# Redesigning an antibody against the copper chaperone CopZ

A cysteine from the copper-binding motif of CopZ, a copper chaperone from Lactobacillales, is the landmark of this site. It sits where a loop runs into a helix, on a surface rich in lysine and arginine.

The target sequence: MKETFTVNRMTCKHCAARVEEGINTLEGIQKVKVNLKKNQATVKFDESTVDLETIKNKVKETGYEVEV

The starting antibody Fv: VH: QVQLQQSGPRLVRPSQTLSLTCAISGDSVGSDLAGWSWIRQSPSRGLEWLGRTVYNGIWLNDYAVSVKSRITVNPDTSRNQFTLQLNSVTPEDTALYYCARYLNDDEGITDALYYWGQGTLVTVSS VL: QSALTQPASVSGSPGQSITISCTGTSSDVVLLKFVSWYQQHPDKAPKVLLYEASKRASGVSSRFSGSKSGNTASLTISGLQAEDQADYHCSSVIGGDSLVFGGGTKLTVL

Predicted complex (target, then binder):
Amino acid sequence: MKETFTVNRMTCKHCAARVEEGINTLEGIQKVKVNLKKNQATVKFDESTVDLETIKNKVKETGYEVEV
Amino acid sequence: QVQLQQSGPRLVRPSQTLSLTCAISGDSVGSDLAGWSWIRQSPSRGLEWLGRTVYNGIWLNDYAVSVKSRITVNPDTSRNQFTLQLNSVTPEDTALYYCARYLNDDEGITDALYYWGQGTLVTVSS
Amino acid sequence: QSALTQPASVSGSPGQSITISCTGTSSDVVLLKFVSWYQQHPDKAPKVLLYEASKRASGVSSRFSGSKSGNTASLTISGLQAEDQADYHCSSVIGGDSLVFGGGTKLTVL
């Protein structure tokens, strides 16, 4: 399953790396791509193992705002 | 060519507020994704990053945990400068203070401080 | 202690290569790929040499190179020259957007 969602307050290149690192700690994540210019994360994942809400919560724990 | 010129008092009494100014030429403090920072250096603590401000549609500030309760970094677009305000100083705040601008590359704002002010030695003493 | 540990001093002779290490000591050091290196001569502001572990800042000699392995970033100076005698600082990010510096390394050129 592939989903794109908004991540606010990312200003720098290490911000994107932190979001990617955080999401990649979850079981069932296949691919993560962050676009700084668009304030977006795109995640490919196995929806039988992890859901989008869990992914969004991980991003919030990393310290960034996620648009619902 | 970006240049940073510091000004401010060199002696501050304990419990008072330390205020320093960094005047910018060759750039605008409000430039998109321009990051502006304060750093200090002392023999006992080495280089310490204090905080920054960045404009990205809104002003975003980040502060070092050690000073977070006492510090404010303020941009001033009308004078093209940014300031450090550090409240409730003690002799342990005695240091050489620098302002700096982050390096941007083709991909955006980096974590590197490329342009530096000349430094201001601030003594906190009775 | 800083979250980044550097040796207090290193030395080398002109023409040699030397390496300065920068080792993370906190789980909160984000990624060694965001390590920057600064050179500081006496009574001067630091000057950035490298950023993102291995990228050279504008105007910096190719004698300065950077790498990382495991929890350690390294600055290598080849063809050592007398004017390379200075303090060298590494930095990286912690806790999201906070920058931290290592304790610094004094390079002596003998």

All structures and binding outcomes here were predicted by computation, and none came from an assay. HC and LC mark residues of the antibody's heavy and light chains, numbered sequentially along each chain, and residues without either label belong to CopZ. Each variant was made from the parent, the best design up to that point. The first parent was the starting Fv, which could not be placed on the target with confidence.

Variant 1. HC Leu60 to Phe in CDR-H2, together with LC Glu52 to Ala in CDR-L2, was inferior by the score. The pair added an aromatic ring and removed a negative charge. Neither parent nor variant had a reliable pose, so contacts could not explain the result, and the starting design remained the parent.

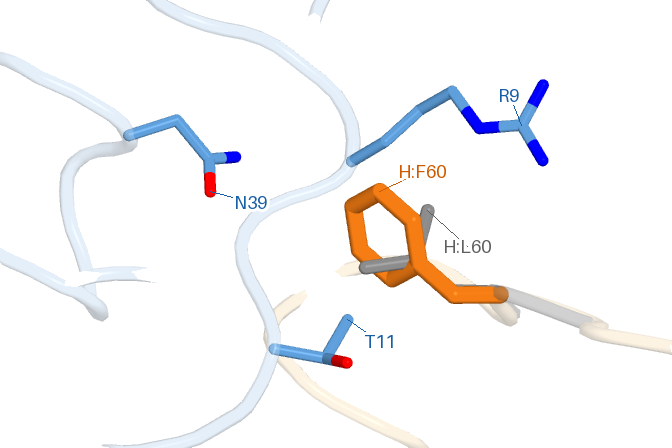
HC Leu60 to Phe near Arg9, Thr11 and Asn39, with the old binder laid onto the new pose, the old side chain gray, the new one orange and target residues blue. Throughout, dashed lines are the polar contacts of just the one model drawn; only those that persist from model to model count as bonds in the text.

Variant 2. HC Asn56 to Lys, alone in CDR-H2, brought a predicted gain. The antibody now took a defined position, with the lysine hydrogen bonding to Asn39 and to the backbone of Met10 and Leu36. A long side chain ending in an ammonium group can reach several oxygen atoms at once, which probably helped anchor the loop. This variant became the parent.

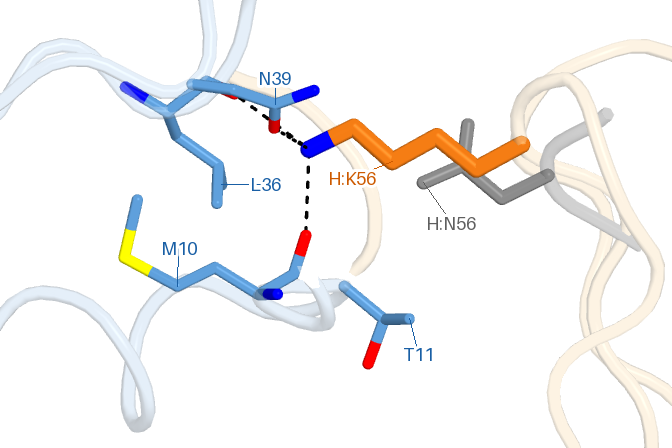
HC Asn56 to Lys, with target residues Met10, Thr11, Leu36 and Asn39.

Variant 3. With HC Thr110 to Ser in CDR-H3 and LC Val30 to Gly in CDR-L1, predicted binding was weaker. The valine had rested against Ala17, Arg18 and Glu21 on the helix, the threonine had grazed Cys12, and neither replacement held a contact. HC Glu107 also lost its salt bridge to Lys13, and HC Asp111 let go of His14. New contacts with Thr11 apparently did not compensate, and the pair was dropped.

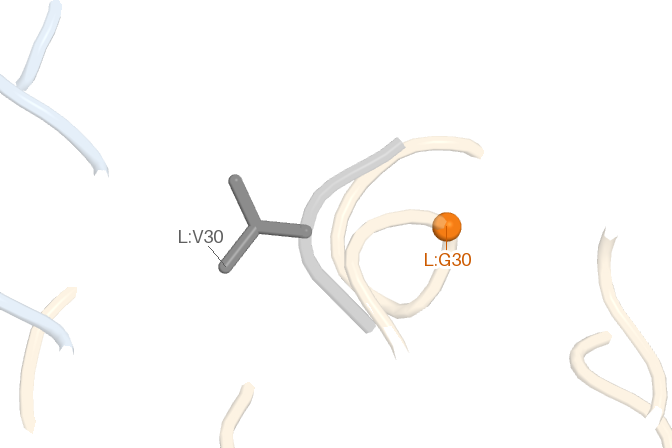
LC Val30 to Gly, with the old binder laid onto the new pose and no target residue near enough to draw.

Variant 4. HC Leu60 to Phe, this time with HC Leu103 to Phe in CDR-H3, was predicted to be beneficial. HC Phe60 lay against Arg9 and Thr11 as the leucine had, while HC position 103 made no lasting contact in either form. HC Val54 lost its packing with Thr11. A flat ring may cover this target loop better than leucine, although the two substitutions were not separated. Both were carried forward.

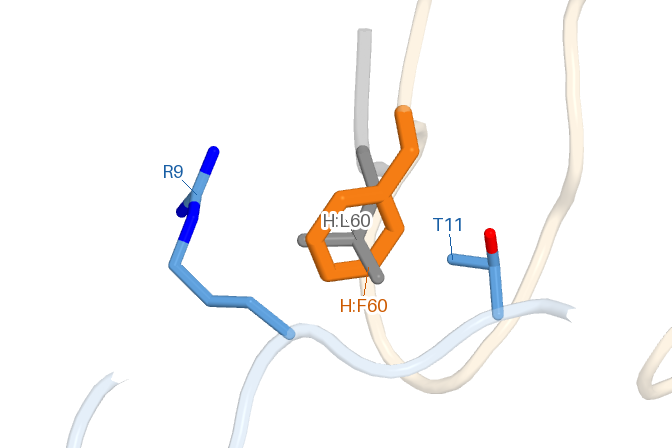
HC Leu60 to Phe beside target residues Arg9 and Thr11.

Variant 5. HC Asp111 to Phe in CDR-H3 and LC Leu31 to Ala in CDR-L1 produced a large predicted loss. The aspartate had only brushed Cys12 and His14, and the leucine had no stable contact, yet the variant could no longer be placed reliably. A bulky ring may not have fitted where the small acid sat, but such light contacts explained little. The parent stayed.

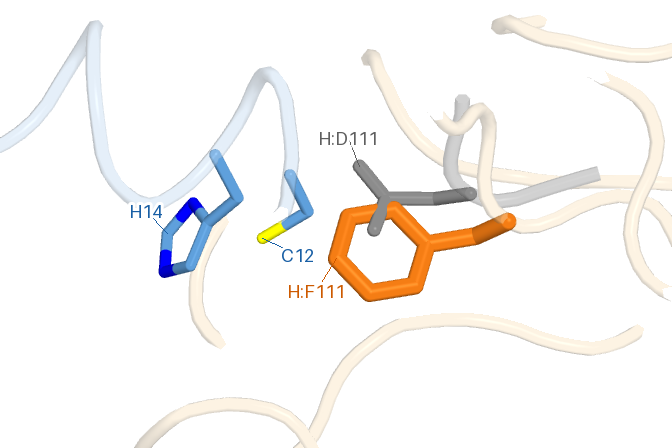
HC Asp111 to Phe, with target residues Cys12 and His14.

Variant 6. LC Phe34 to Gln, a single substitution in CDR-L1, was predicted to be strongly deleterious. The ring had spanned Lys13, His14 and Ala17 at the start of the helix, and without it no dependable pose emerged. Flexible, polar glutamine probably could not supply the broad nonpolar face on which those residues had rested. The phenylalanine was retained.

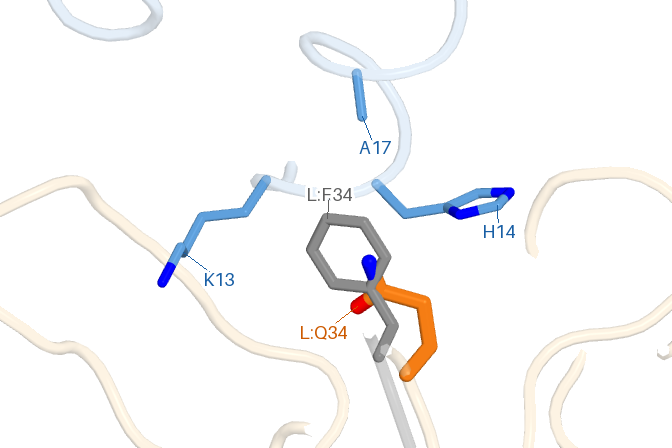
LC Phe34 to Gln beside target residues Lys13, His14 and Ala17.

Variant 7. Combining HC Phe60 to Gln with HC Asp105 to Trp in CDR-H3 gave a design far inferior by the score. Glutamine only skimmed Arg9 and Thr11. Tryptophan still packed against Lys13 but could not replace the aspartate's salt bridge, and HC Glu107 lost its own bridge to that lysine. HC Asp106 also lost a hydrogen bond to Lys37. Despite new Thr11 contacts elsewhere, both the lost packing and the lost charge pairing were plausible costs. Neither substitution was kept.

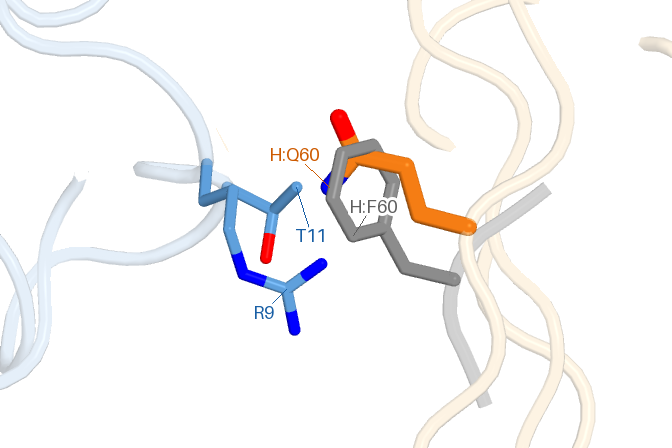
HC Phe60 to Gln, with target residues Arg9 and Thr11.

Variant 8. After HC Phe60 to Leu and HC Ile109 to Phe in CDR-H3, predicted binding was much weaker. The isoleucine had sat against Cys12 while its main chain hydrogen bonded to that of Lys13, and the variant had no trustworthy pose. Leucine at HC position 60 had supported a pose earlier, so suspicion fell on a rigid ring crowding this close approach of backbones. The parent was unchanged.

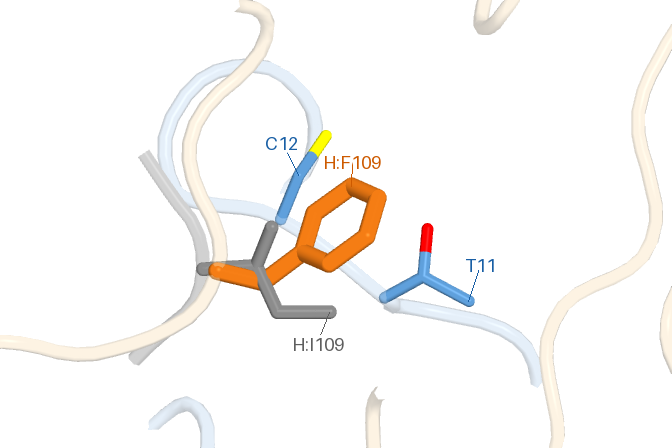
HC Ile109 to Phe near target residues Thr11 and Cys12.

Variant 9. HC Lys56 to Leu with HC Asp105 to Gln led to a steep predicted loss. The antibody's placement again became uncertain. Leucine's side chain could not donate the lysine's hydrogen bonds to Met10, Leu36 and Asn39, and neutral glutamine could not form a salt bridge with Lys13. Either change might have been enough, and both were discarded.

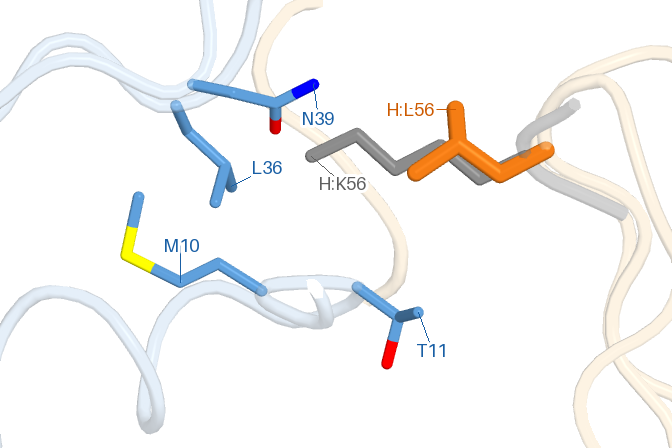
HC Lys56 to Leu, with target residues Met10, Thr11, Leu36 and Asn39.

Variant 10. HC Ile109 to Met, paired with LC Leu31 to Ala, was superior by the score. Methionine preserved the Cys12 packing and the main-chain bond to Lys13, and the alanine lightly touched His14. Around Thr11, HC Leu33 and HC Val54 gained packing as HC Arg52 lost a hydrogen bond. An unbranched, flexible side chain may have let the loops settle more snugly. Both substitutions entered the parent, and the alanine's presence here suggested that HC Phe111 had been the larger problem in variant 5.

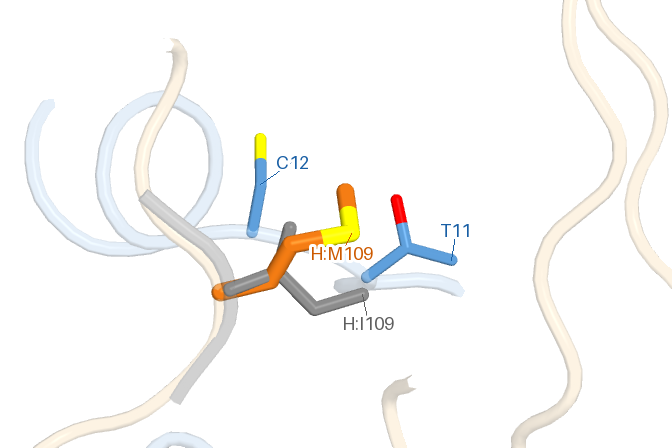
HC Ile109 to Met near target residues Thr11 and Cys12.

Variant 11. With HC Leu33 to Met in CDR-H1 and HC Tyr102 to His in CDR-H3, predicted binding was stronger. HC position 33 traded contacts with Thr11 and Lys37 for packing against Leu36, a natural hydrophobic partner for methionine. HC Met109 picked up Thr11, and LC Val93 gained a backbone hydrogen bond to Arg18. HC position 102 had no persistent contact before or after, though it could have influenced the loop's shape. The pair was carried forward.

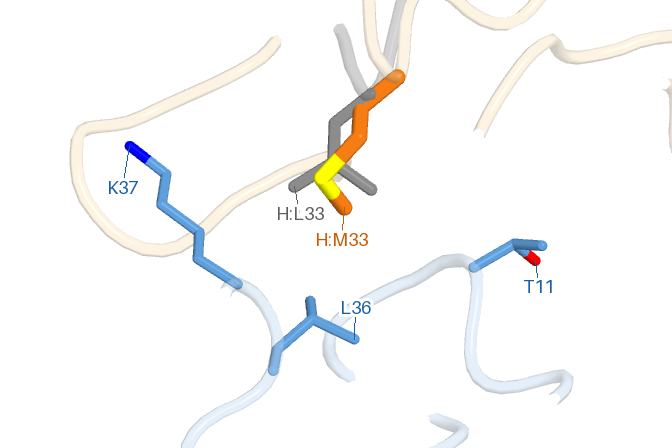
HC Leu33 to Met, with target residues Thr11, Leu36 and Lys37.

Variant 12. HC Glu107 to Tyr in CDR-H3 and LC Gly96 to Asn in CDR-L3 were together predicted to be neutral. Tyrosine stayed against Lys13 but gave up the salt bridge. Where glycine had grazed His14 and Arg18, asparagine hydrogen bonded to His14 through its backbone, bonded to the backbone of Thr62 and leaned on Tyr64. The Arg18 hydrogen bond moved from LC Val93 to LC Gly95, and HC Met109 left Thr11. Gains and losses may have cancelled, and the parent stood.

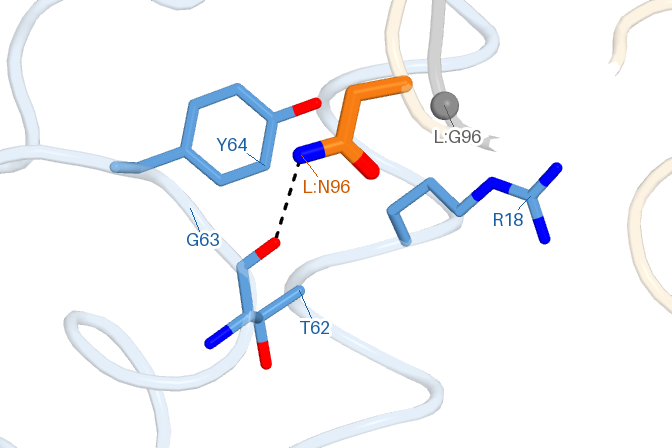
LC Gly96 to Asn, with target residues Arg18, Thr62, Gly63 and Tyr64.

Variant 13. HC Asp111 to His plus LC Val30 to Gln gave a predicted loss. Histidine packed against Cys12, but glutamine kept only a faint touch on Glu21 from the valine's patch of helix. Arg18 lost both its salt bridge to LC Asp28 and its hydrogen bond to LC Val93, and HC Met109 slipped off Thr11. As in variant 3, removing the compact valine seemed to loosen the hold on the helix. The variant was set aside.

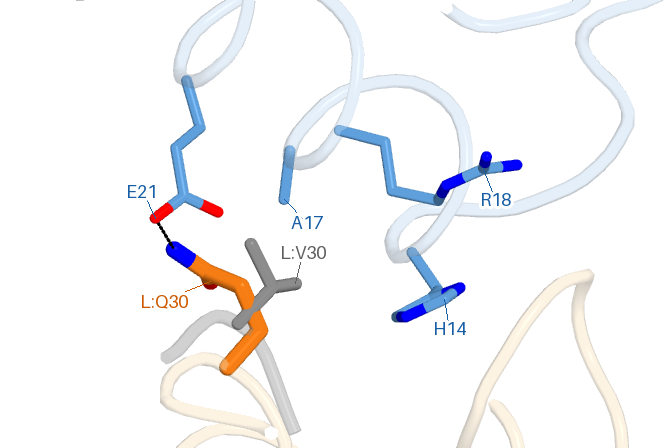
LC Val30 to Gln beside target residues His14, Ala17, Arg18 and Glu21.

Variant 14. The combination of HC Phe60 to Leu and LC Glu52 to Gln was far inferior by the score. Leucine still reached Arg9 and Thr11, and HC Met33 added contact with Lys37, but the glutamate's salt bridge to Lys13 dwindled to a slight touch. Glutamine is nearly the same size as glutamate, so the missing charge was a likely cause, possibly compounded by the missing ring. Neither change was adopted.

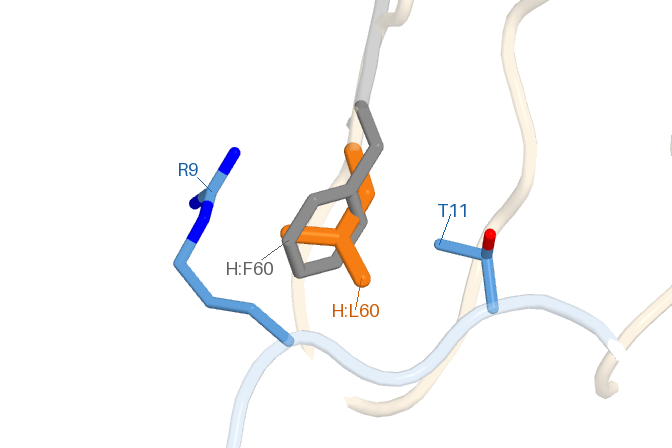
HC Phe60 to Leu, with target residues Arg9 and Thr11.

Variant 15. LC Gly95 to Ala and LC Gly96 to Lys, neighbours in CDR-L3, left predicted binding about the same. Both glycines had made only glancing contacts. The alanine's backbone now bonded to Arg18 and the lysine's to His14, and the lysine also reached Tyr64 and the backbone of Gly63. HC Met109 again lost Thr11. As in variant 12, extra contacts from this loop brought no net benefit, so the parent was kept.

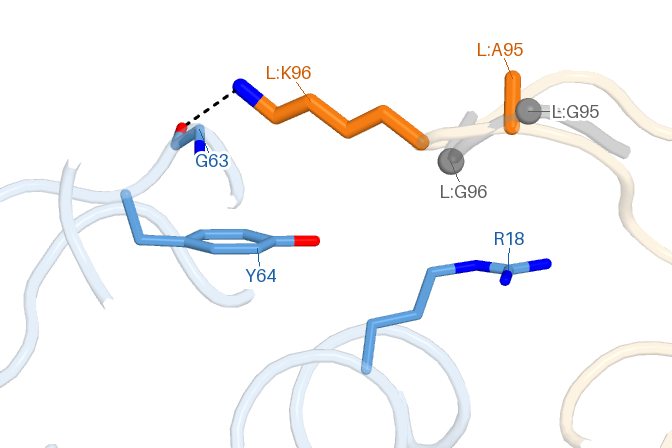
LC Gly96 to Lys and LC Gly95 to Ala near target residues Arg18, Gly63 and Tyr64.

Variant 16. HC Ser31 to Ala in CDR-H1 with HC Phe60 to Tyr was roughly level with the parent by the score. HC position 31 had no steady partner either way, and tyrosine covered Arg9 and Thr11 as phenylalanine had. The shared ring appeared sufficient, with the added hydroxyl tolerated. The parent did not change.

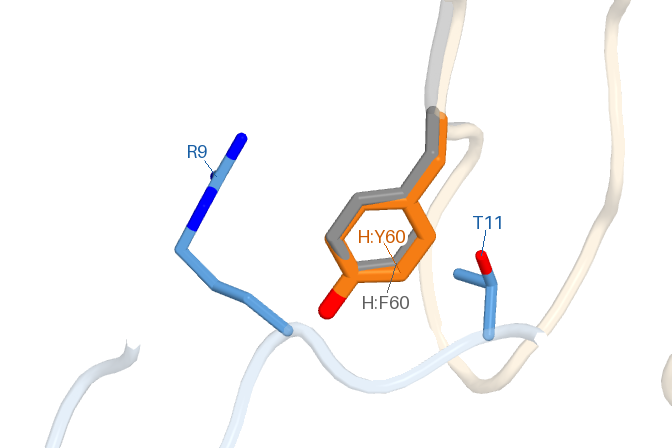
HC Phe60 to Tyr beside target residues Arg9 and Thr11.

Variant 17. HC Phe60 to Leu alongside LC Phe34 to Leu was predicted to be deleterious. Each leucine held only part of its ring's footprint: HC Leu60 kept Thr11 but lost Arg9, and LC Leu34 kept His14 but lost Lys13 and Ala17. Although HC Met33 gained Lys37, the smaller hydrophobic side chains probably covered too little surface. Both rings stayed in the parent.

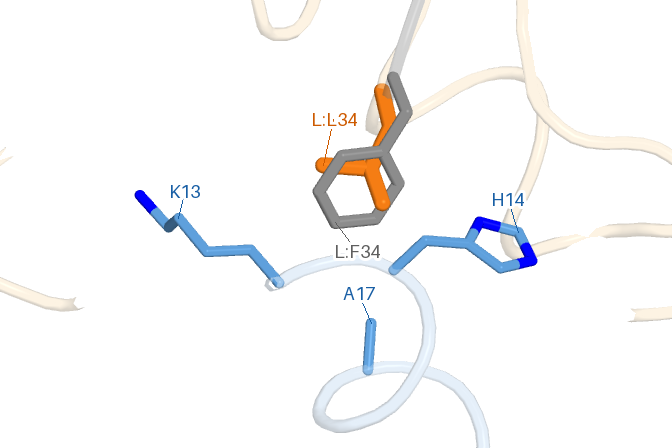
LC Phe34 to Leu, with target residues Lys13, His14 and Ala17.

Variant 18. With HC Lys56 to Asn and LC Asp97 to Gly in CDR-L3, predicted binding was much weaker. The shorter asparagine still bonded to the backbone of Met10 but missed Leu36 and Asn39. The glycine brushed His14, where the aspartate had made no stable contact. HC Met33 replaced HC Met109 against Thr11, and LC Val93 lost its bond to Arg18. Given variant 2, losing the lysine's reach was the likelier cause, and the variant was rejected.

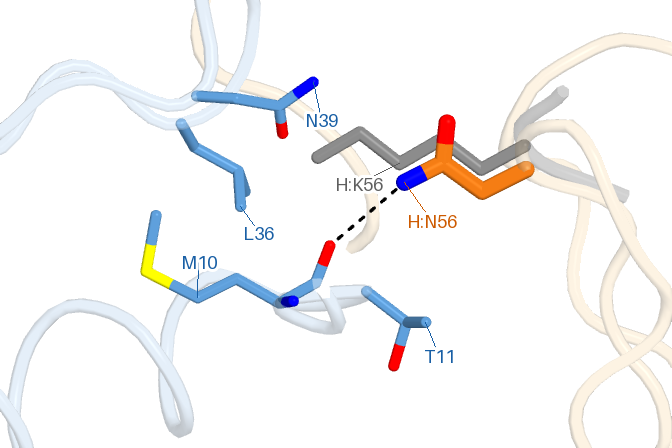
HC Lys56 to Asn, with target residues Met10, Thr11, Leu36 and Asn39.

The best design overall was variant 11, far superior to the start by the score, with a moderately confident predicted interface. It carried HC Leu33 to Met, HC Asn56 to Lys, HC Leu60 to Phe, HC Tyr102 to His, HC Leu103 to Phe, HC Ile109 to Met and LC Leu31 to Ala.

Its sequence: VH: QVQLQQSGPRLVRPSQTLSLTCAISGDSVGSDMAGWSWIRQSPSRGLEWLGRTVYKGIWFNDYAVSVKSRITVNPDTSRNQFTLQLNSVTPEDTALYYCARHFNDDEGMTDALYYWGQGTLVTVSS VL: QSALTQPASVSGSPGQSITISCTGTSSDVVALKFVSWYQQHPDKAPKVLLYEASKRASGVSSRFSGSKSGNTASLTISGLQAEDQADYHCSSVIGGDSLVFGGGTKLTVL

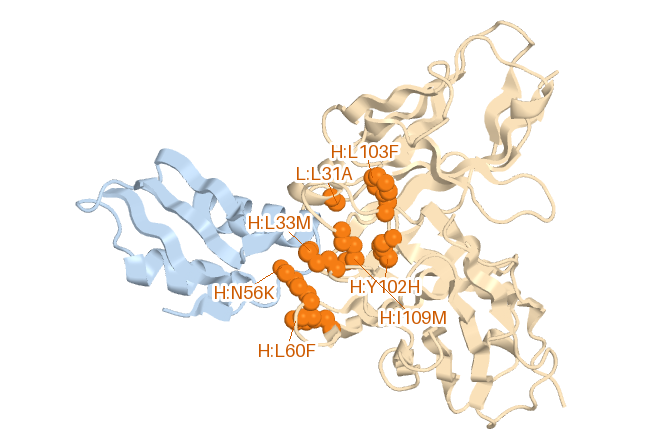
The whole final complex, with CopZ pale blue, the antibody pale orange and side chains that differ from the start as orange spheres.

For this face of CopZ, the predictions favored a long hydrogen-bond donor reaching Met10, Leu36 and Asn39. HC Lys56 filled that role and was the only gain traced to a single substitution. They also favored acids around Lys13, supplied by HC Asp105, HC Glu107 and LC Glu52. Of those, only HC Glu107 was replaced without a net predicted loss, and a second substitution may have compensated.

For packing, the predictions favored an aromatic ring at LC position 34 over Lys13, His14 and Ala17, and a compact valine at LC position 30 farther along the helix. They leaned toward phenylalanine or tyrosine at HC position 60 against Arg9 and Thr11, and flexible methionines at HC positions 109 and 33 against Cys12 and Leu36 respectively, although these were only tested in pairs.

The changes to avoid, on this computed evidence, were shortening HC Lys56, neutralizing HC Asp105 or LC Glu52, swapping the packing rings or the valine for smaller or polar residues, and placing bulky rings at HC positions 109 or 111 beside the target's cysteine.